# Binder design against the retroelement protein Avd

A tyrosine at the end of a helix marks one edge of this site on Avd, a diversity-generating retroelement protein from candidate-phyla bacteria. The rest is largely helical, with leucines and isoleucines flanked by glutamates and lysines.

Target sequence: MERAEVPILKKTIELYKTYYNFLELFPKKDKYALGAKCEEYIIAVLELLLETSYLPKEAKRPILLAANNKFETLKIFIRVLRELKILDQKKYLTLQTTIQEIGRMFGGWIKTL

Starting design, a 63-residue minibinder: MSEEARRFYSRLPPRLRRRLRRALRRLGREQRRRLLSNPENRFFVRGIFESESEFRRFIRRAQ

Modelled complex:
């Protein structure tokens, strides 16, 4: 795919929308701690993906790798939300479905750069 | 098709819109041209700006 940034950006916006709805339901102490940290990481990934959309192809790789690094950290924090039972199993699996798809998109795109 | 894209990018949560809008406002003319060369990104940018006048101003600065 020559324009891989659009599908991954769109899927990550989908992740953000879903997470945003769940975050609203977190207990106050978690919402403003680990909950807010996860939200920030999703936004940071989106900012980096937006950046790839206005860079020439040869400049995209370092930005894409940075986005992938933040995405990997986000996956860890989402798992911690489950381990602490801040996310129930159903909400966690909903996020994981989208997270796994985004991860495959990162992997595929990185291989072609 | 275009209605679906417009709907998807509309009503994004406010914190996301504010952060991405700030980033978009800093873009120069060539960066805006590159971003907008993909038609789907026009729907995305439209969803980030709340006002039609600000969106049109962004488009004009790409020309």
């Amino acid at each position: 795919m020559e324009r891989a940034e659009v599908p991954i950006l769109k899927k990550t916006i989908e992740l953000y929308k879903t997470y945003y709805n769940f975050l609203e339901l977190f207990p106050k102490k978690d919402k403003y701690a680990l909950g807010a940290k996860c939200e920030e990481y999703i936004i940071a990934v989106l900012e980096l993906l937006l950046e790839t959309s206005y860079l020439p192809k040869e400049a995209k790789r370092p930005i894409l790798l940075a986005a992938n690094n933040k995405f990997e950290t986000l996956k860890i924090f989402i798992r911690v939300l489950r381990e602490l039972k801040i996310l129930d199993q159903k909400k966690y699996l909903t996020l994981q479905t989208t997270i796994q798809e985004i991860g495959r998109m990162f992997g595929g795109w990185i291989k072609t750069l | 098709m275009s209605e679906e894209a417009r709907r998807f990018y509309s009503r994004l949560p406010p914190r996301l819109r504010r952060r991405l809008r700030r980033a978009l406002r800093r873009l120069g003319r060539e960066q805006r041209r590159r971003l907008l060369s993909n038609p789907e990104n026009r729907f995305f940018v439209r969803g980030i700006f709340e006002s039609e006048s600000e969106f049109r101003r962004f488009i004009r600065r790409a020309q």

All structures and outcomes here were computed, not measured in a laboratory. Each variant was built on and compared with the baseline, the best design up to that point. Substitutions always refer to the binder.

## 1. Leu20Asp

The predicted binding outlook for Leu20Asp was strongly negative. Leu20, in the binder's second helix, had rested against target Glu47, and the variant could not be placed reliably. Aspartate probably removed useful nonpolar surface while putting a negative charge beside another.

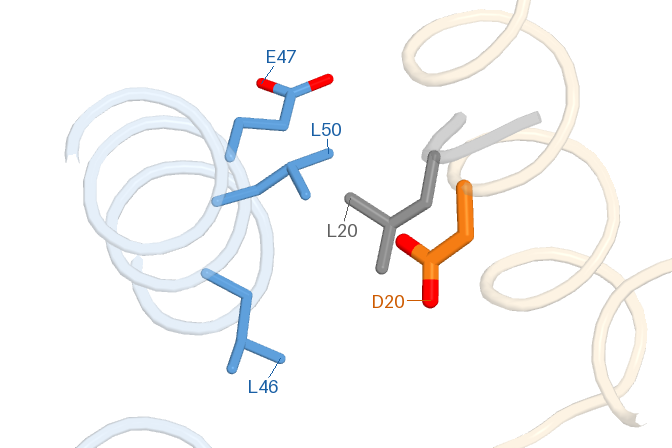
Leu20Asp laid onto the earlier pose near target Leu46, Glu47 and Leu50, with the old side chain gray, the new one orange and target residues blue. Here and below, any dashes link polar atoms that lie close in one sampled model; the description keeps to bonds found in a majority of the models.

## 2. Gln31Val/Arg34Trp/Phe44Tyr

The Gln31Val/Arg34Trp/Phe44Tyr variant was predicted to bind far worse. In the third helix, Gln31 had touched target Tyr54, while Arg34 had hydrogen-bonded to that tyrosine's backbone and lain along Tyr54, Leu55 and Pro56. Phe44, in the fourth helix, had covered target Leu9, Ile13 and Leu50. No dependable complex emerged. Losing the arginine's reach or pushing a hydroxyl into a hydrophobic patch could each have been responsible.

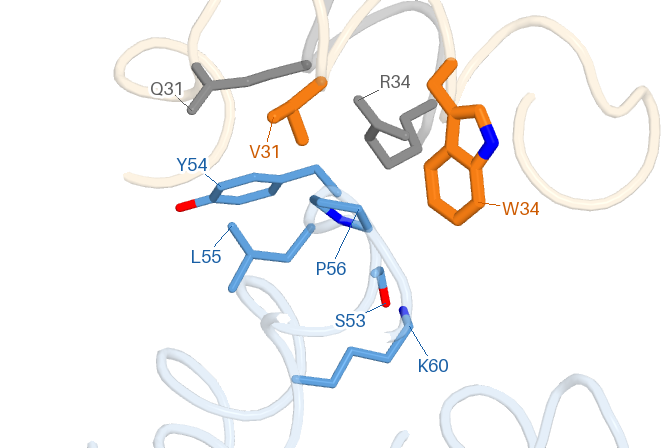
Arg34Trp and Gln31Val laid onto the earlier pose near target Ser53, Tyr54, Leu55 and Pro56.

## 3. Phe8Tyr/Leu12Ile/Arg19Lys

Bearing Phe8Tyr/Leu12Ile/Arg19Lys, the binder was expected to bind much less strongly. In the first helix, Phe8 had lain across target Lys10, Ile13 and Glu14. Tyrosine exchanged that packing for a hydrogen bond to the Lys10 backbone, keeping its own backbone bond to Lys17. Loop position 12 remained marginal. In the second helix, Lys19 still touched target Ile43 but lacked the arginine's salt bridges to Glu40 and Glu47. Either the lost packing or the lost charge pairing could explain the drop.

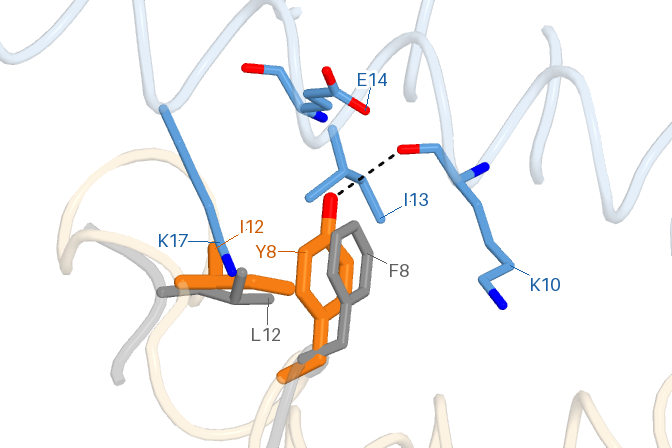
Phe8Tyr and Leu12Ile beside target Lys10, Ile13, Glu14 and Lys17.

## 4. Ala23Gln

When Ala23Gln was introduced, predicted binding improved. Alanine, in the second helix, had only grazed target Leu50. Glutamine lay against Glu47 and Leu50 and hydrogen-bonded to Tyr54 and the Glu47 backbone. Its length and amide tip apparently suited a gap with nonpolar and polar edges, outweighing a lost salt bridge between binder Glu40 and target Lys10. This variant became the baseline.

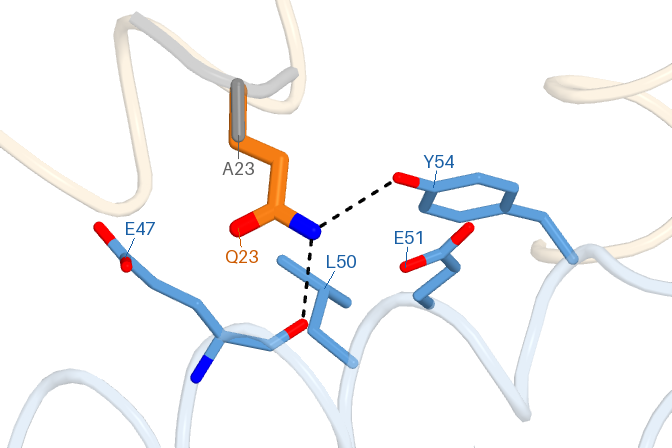
Ala23Gln among target Glu47, Leu50, Glu51 and Tyr54.

## 5. Phe8Tyr/Arg19Asp/Glu40Ile

For Phe8Tyr/Arg19Asp/Glu40Ile, the computed outlook was sharply negative. The binding mode became uncertain. Aspartate reversed the charge that had paired with target Glu40 and Glu47, making repulsion plausible. However, the Phe8 contact around target Ile13 and the fourth-helix contact between binder Glu40 and target Val6 were altered too, so no single cause was established.

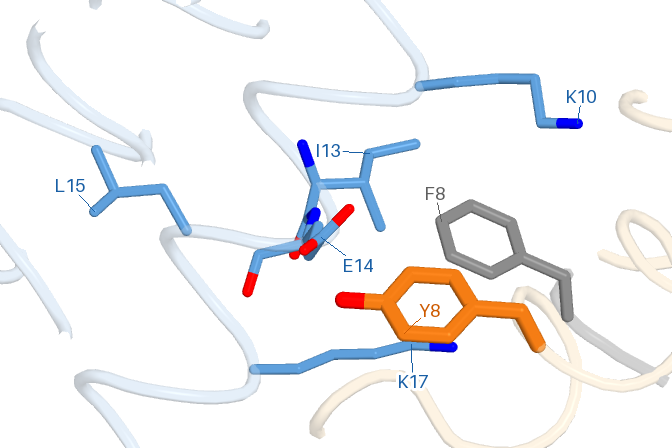
Phe8Tyr laid onto the earlier pose near target Lys10, Ile13, Glu14 and Lys17.

## 6. Leu20Phe

The Leu20Phe variant was predicted to bind about as well as the baseline. Leucine had touched target Glu47 and Leu50, whereas the ring met Leu46 and Leu50. Binder Leu12 gained contact with target Ile13, and Pro13 with Lys17. Meanwhile Leu24 left target Leu50, Phe44 left Ile13, and Phe8 lost its backbone bond to Lys17. These gains and losses seemed to cancel, and the substitution was not kept.

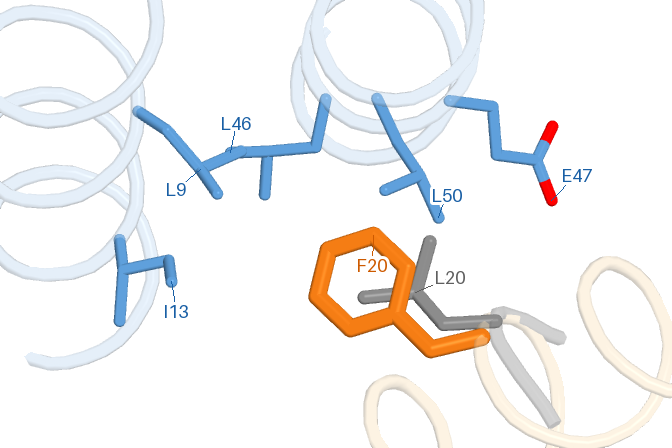
Leu20Phe near target Leu9, Ile13, Leu46, Glu47 and Leu50.

## 7. Phe8Val/Leu24Val/Glu40Arg

With Phe8Val/Leu24Val/Glu40Arg, modelled binding strength was essentially unchanged. Val8 preserved the phenylalanine's contacts, Val24 in the second helix still reached target Leu50, and Arg40 still touched Val6. Binder Glu4 gained a salt bridge to target Lys10 but approached the like-charged Glu14. Binder Arg7 gained a backbone hydrogen bond to Lys17, while Leu35 slipped off Ser53. Position 8 evidently did not need a ring in this combination. The baseline stood.

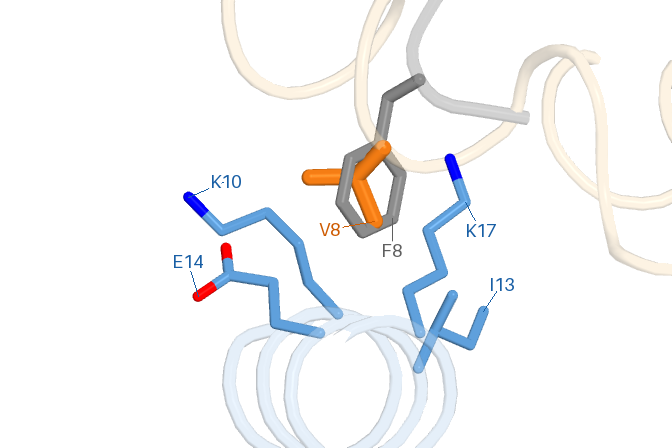
Phe8Val beside target Lys10, Ile13, Glu14 and Lys17.

## 8. Asn41Leu

On introducing Asn41Leu, predicted binding held steady. The fourth-helix asparagine had only brushed target Val6 and Ser53, and leucine settled against Val6. Binder Glu40 regained its salt bridge to target Lys10, but Leu35 lost Ser53. Extra nonpolar contact at this edge seemed to offer little, and it was not retained.

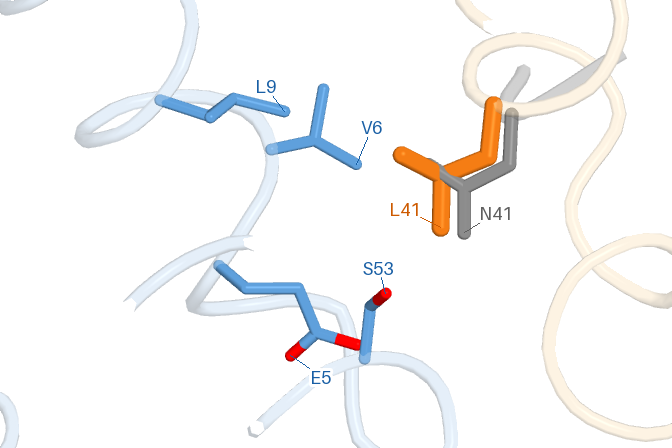
Asn41Leu near target Glu5, Val6, Leu9 and Ser53.

## 9. Arg15Lys/Leu27Phe/Leu35Ile

The predicted outlook for Arg15Lys/Leu27Phe/Leu35Ile was negative. Lys15, in the second helix, kept the arginine's salt bridges to target Glu39 and Glu40 and its contact with Ile43. Loop residue 27 added Leu50 to its Tyr54 contact, while position 35 in the third helix loosened from Ser53.

Elsewhere, binder Gln23 lost its hydrogen bond to target Tyr54, Leu16 left Ile43, and Arg34 left Leu55. New contacts from binder Phe8 to target Lys17 and binder Glu40 to target Lys10 did not compensate. Disturbance around Tyr54 may have contributed, though no substitution was isolated.

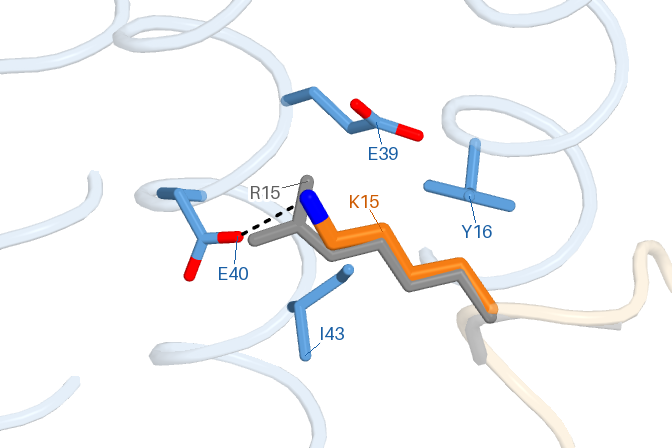
Arg15Lys near target Tyr16, Glu39, Glu40 and Ile43.

## 10. Leu12Thr/Leu20Phe/Arg21Lys

The Leu12Thr/Leu20Phe/Arg21Lys variant was predicted to bind better. Phe20 spanned target Ile13, Leu46 and Leu50, where leucine had met Glu47 and Leu50. Thr12 only skimmed target Lys17, and second-helix position 21 had no lasting target contact before or after. Binder Phe8 and Pro13 both gained packing against Lys17.

Leu20Phe alone had been neutral, so the gain belonged to the combination. Its companions may have let the ring settle without displacing other contacts. All three substitutions entered the baseline.

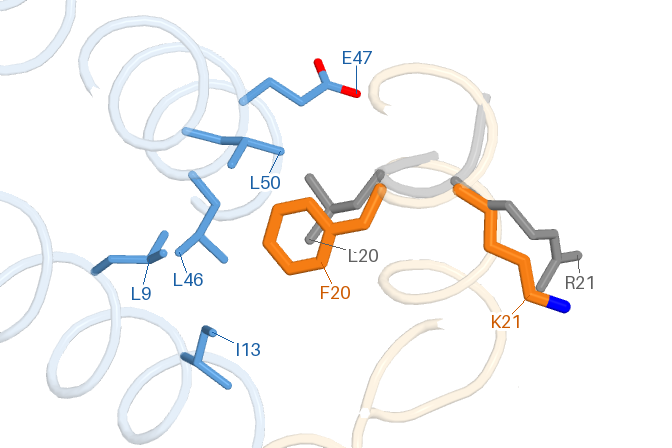
Leu20Phe and Arg21Lys, with target Leu9, Ile13, Leu46, Glu47 and Leu50.

## 11. Arg11Ser/Arg25Leu/Arg46Ala

Bearing Arg11Ser/Arg25Leu/Arg46Ala, the binder was expected to bind less strongly. Ser11, in the first helix, hydrogen-bonded to target Lys17, which arginine had scarcely reached. Positions 25 and 46, in the second and fourth helices, stayed clear of the target. Binder Arg19 lost its packing against target Glu47, but the contacts did not clearly explain the decline.

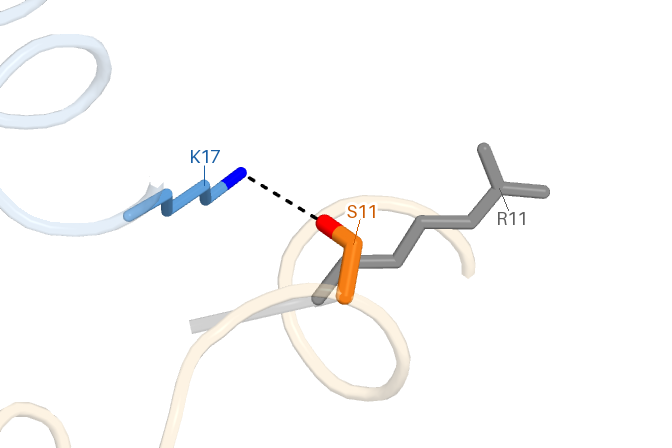
Arg11Ser beside target Lys17.

## 12. Leu16Pro/Asn41Asp/Phe44Tyr

When Leu16Pro/Asn41Asp/Phe44Tyr was introduced, predicted binding declined steeply. No reliable arrangement was found. Leu16 had nestled against target Tyr16, Ile43 and Leu46, and proline could both remove that packing and distort the second helix. Tyr44 again brought a hydroxyl to the Leu9, Ile13 and Leu50 patch, and Asp41 added charge near Val6. Their separate effects remained unknown.

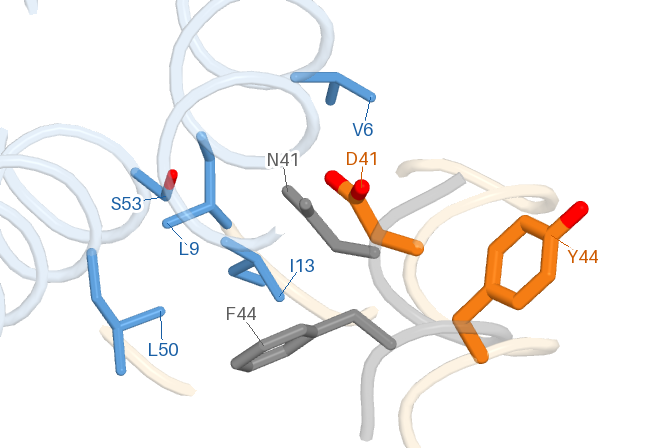
Phe44Tyr and Asn41Asp laid onto the earlier pose near target Val6, Leu9, Ile13, Leu50 and Ser53.

## 13. Met1Ser/Ala5Asp/Arg11Ser

The computed outlook for Met1Ser/Ala5Asp/Arg11Ser was neutral. The amino-terminal residue stayed off the interface. In the first helix, Asp5 formed a salt bridge to target Lys10 where alanine had no steady contact, and Ser11 again bonded to Lys17. Binder Tyr9 also reached Lys10. These peripheral polar contacts may have gained little over interactions with water, and none was carried forward.

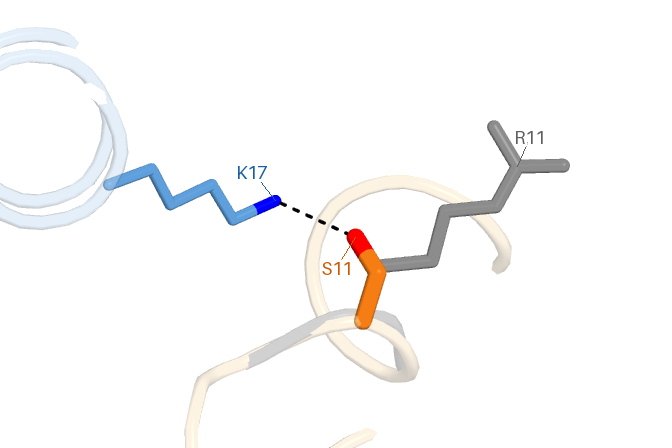
Arg11Ser with target Lys17.

## 14. Phe8Thr/Leu27Lys/Phe44Asp

The Phe8Thr/Leu27Lys/Phe44Asp variant was predicted to bind much worse. Its position on the target was unresolved. Phe8 had covered the surface from target Lys10 to Lys17, Leu27 had leaned on Tyr54, and Phe44 had joined Leu9, Ile13 and Leu50. All became polar or charged at once. Burying aspartate would be expected to be especially costly, but that was not tested alone.

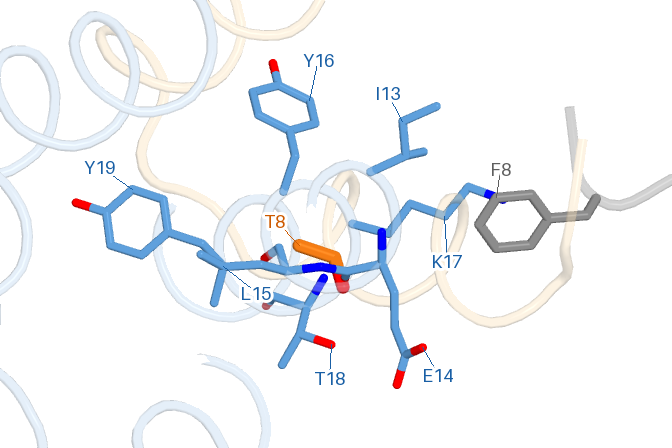
Phe8Thr laid onto the earlier pose near target Ile13, Glu14, Tyr16 and Lys17.

## 15. Leu16Tyr

With Leu16Tyr, the binder's modelled affinity was far lower. Leucine had fitted against target Tyr16, Ile43 and Leu46, but the new tyrosine found no stable partner and the binder shifted. Binder Phe8 and Pro13 lost their packing against target Lys17, and Arg15 lost its salt bridge to Glu39. The space probably could not accommodate a larger, rigid, polar-tipped side chain.

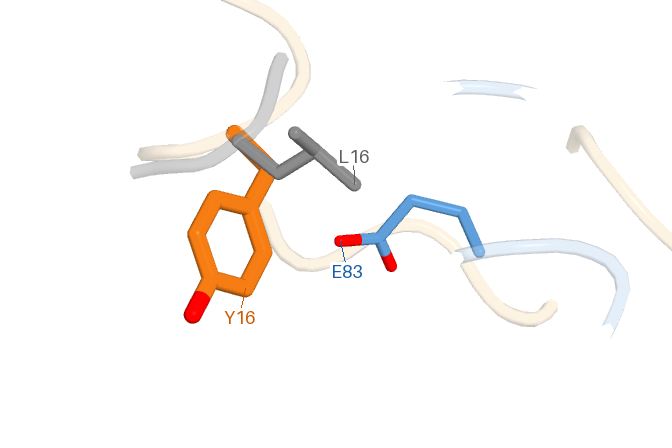
Leu16Tyr with the old binder laid onto the new pose, and target Glu83 drawn.

## 16. Phe55Tyr

On introducing Phe55Tyr, predicted binding stayed level. Neither ring, in the binder's fifth helix, made steady contact with the target, which probably explains why the hydroxyl mattered so little. The baseline was retained.

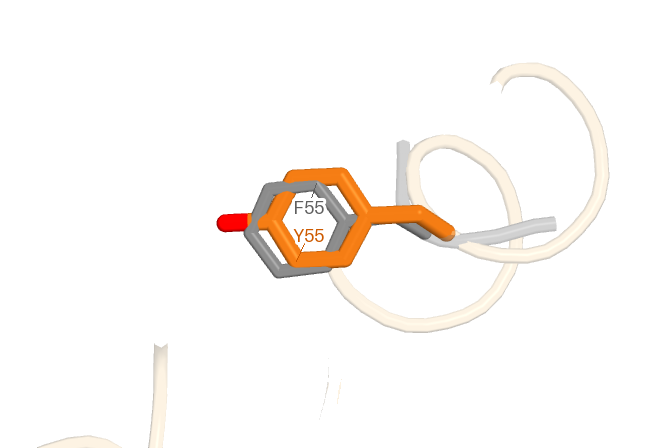
Phe55Tyr, with no target residue close enough to be drawn.

## 17. Arg11Ser

Alone, Arg11Ser had a neutral predicted outlook. A hydrogen bond again replaced the arginine's glancing contact with target Lys17. Binder Tyr9 gained target Lys10, while Phe44 lost Ile13. The substitution was not kept, and its neutrality suggested that the decline in variant 11 involved Arg25Leu or Arg46Ala.

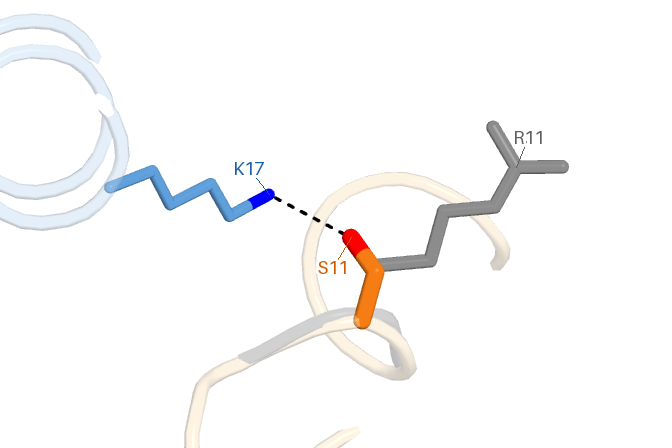
Arg11Ser next to target Lys17.

## The resulting design and the target's preferences

The best design was variant 10, carrying Leu12Thr/Leu20Phe/Arg21Lys/Ala23Gln. Its interface was modelled with confidence, and it was predicted to bind better than the starting design.

Final sequence: MSEEARRFYSRTPPRLRRRFKRQLRRLGREQRRRLLSNPENRFFVRGIFESESEFRRFIRRAQ

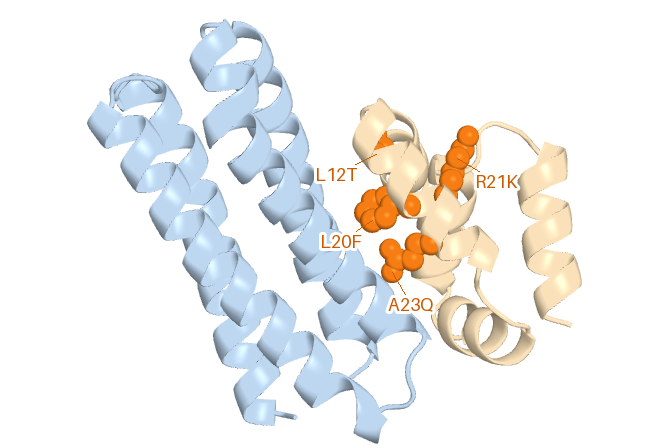
The whole final complex, with the target pale blue, the binder pale orange and side chains that differ from the start as orange spheres.

The predictions favored a nonpolar center, with binder Leu16 against target Tyr16, Ile43 and Leu46, and Phe20 and Phe44 over Ile13 and Leu50. Leucine also served at position 20, where phenylalanine came out ahead only alongside Leu12Thr/Arg21Lys. Position 8 appeared to suit a nonpolar side chain, whether phenylalanine or valine.

Around that center, they favored Gln23, which bonded to target Glu47 and Tyr54 and was the only substitution to help alone. The best design also kept positive charges at 15 and 19 facing the target's glutamates, and Leu27, Gln31 and Arg34 around Tyr54.

The clearest substitutions to avoid were Leu20Asp and Leu16Tyr. Proline at 16, polar groups at 8 or 44, and replacements for Arg19 also fared badly, though only in combinations. Extra contacts at binder positions 5, 11 and 41 brought no predicted gain.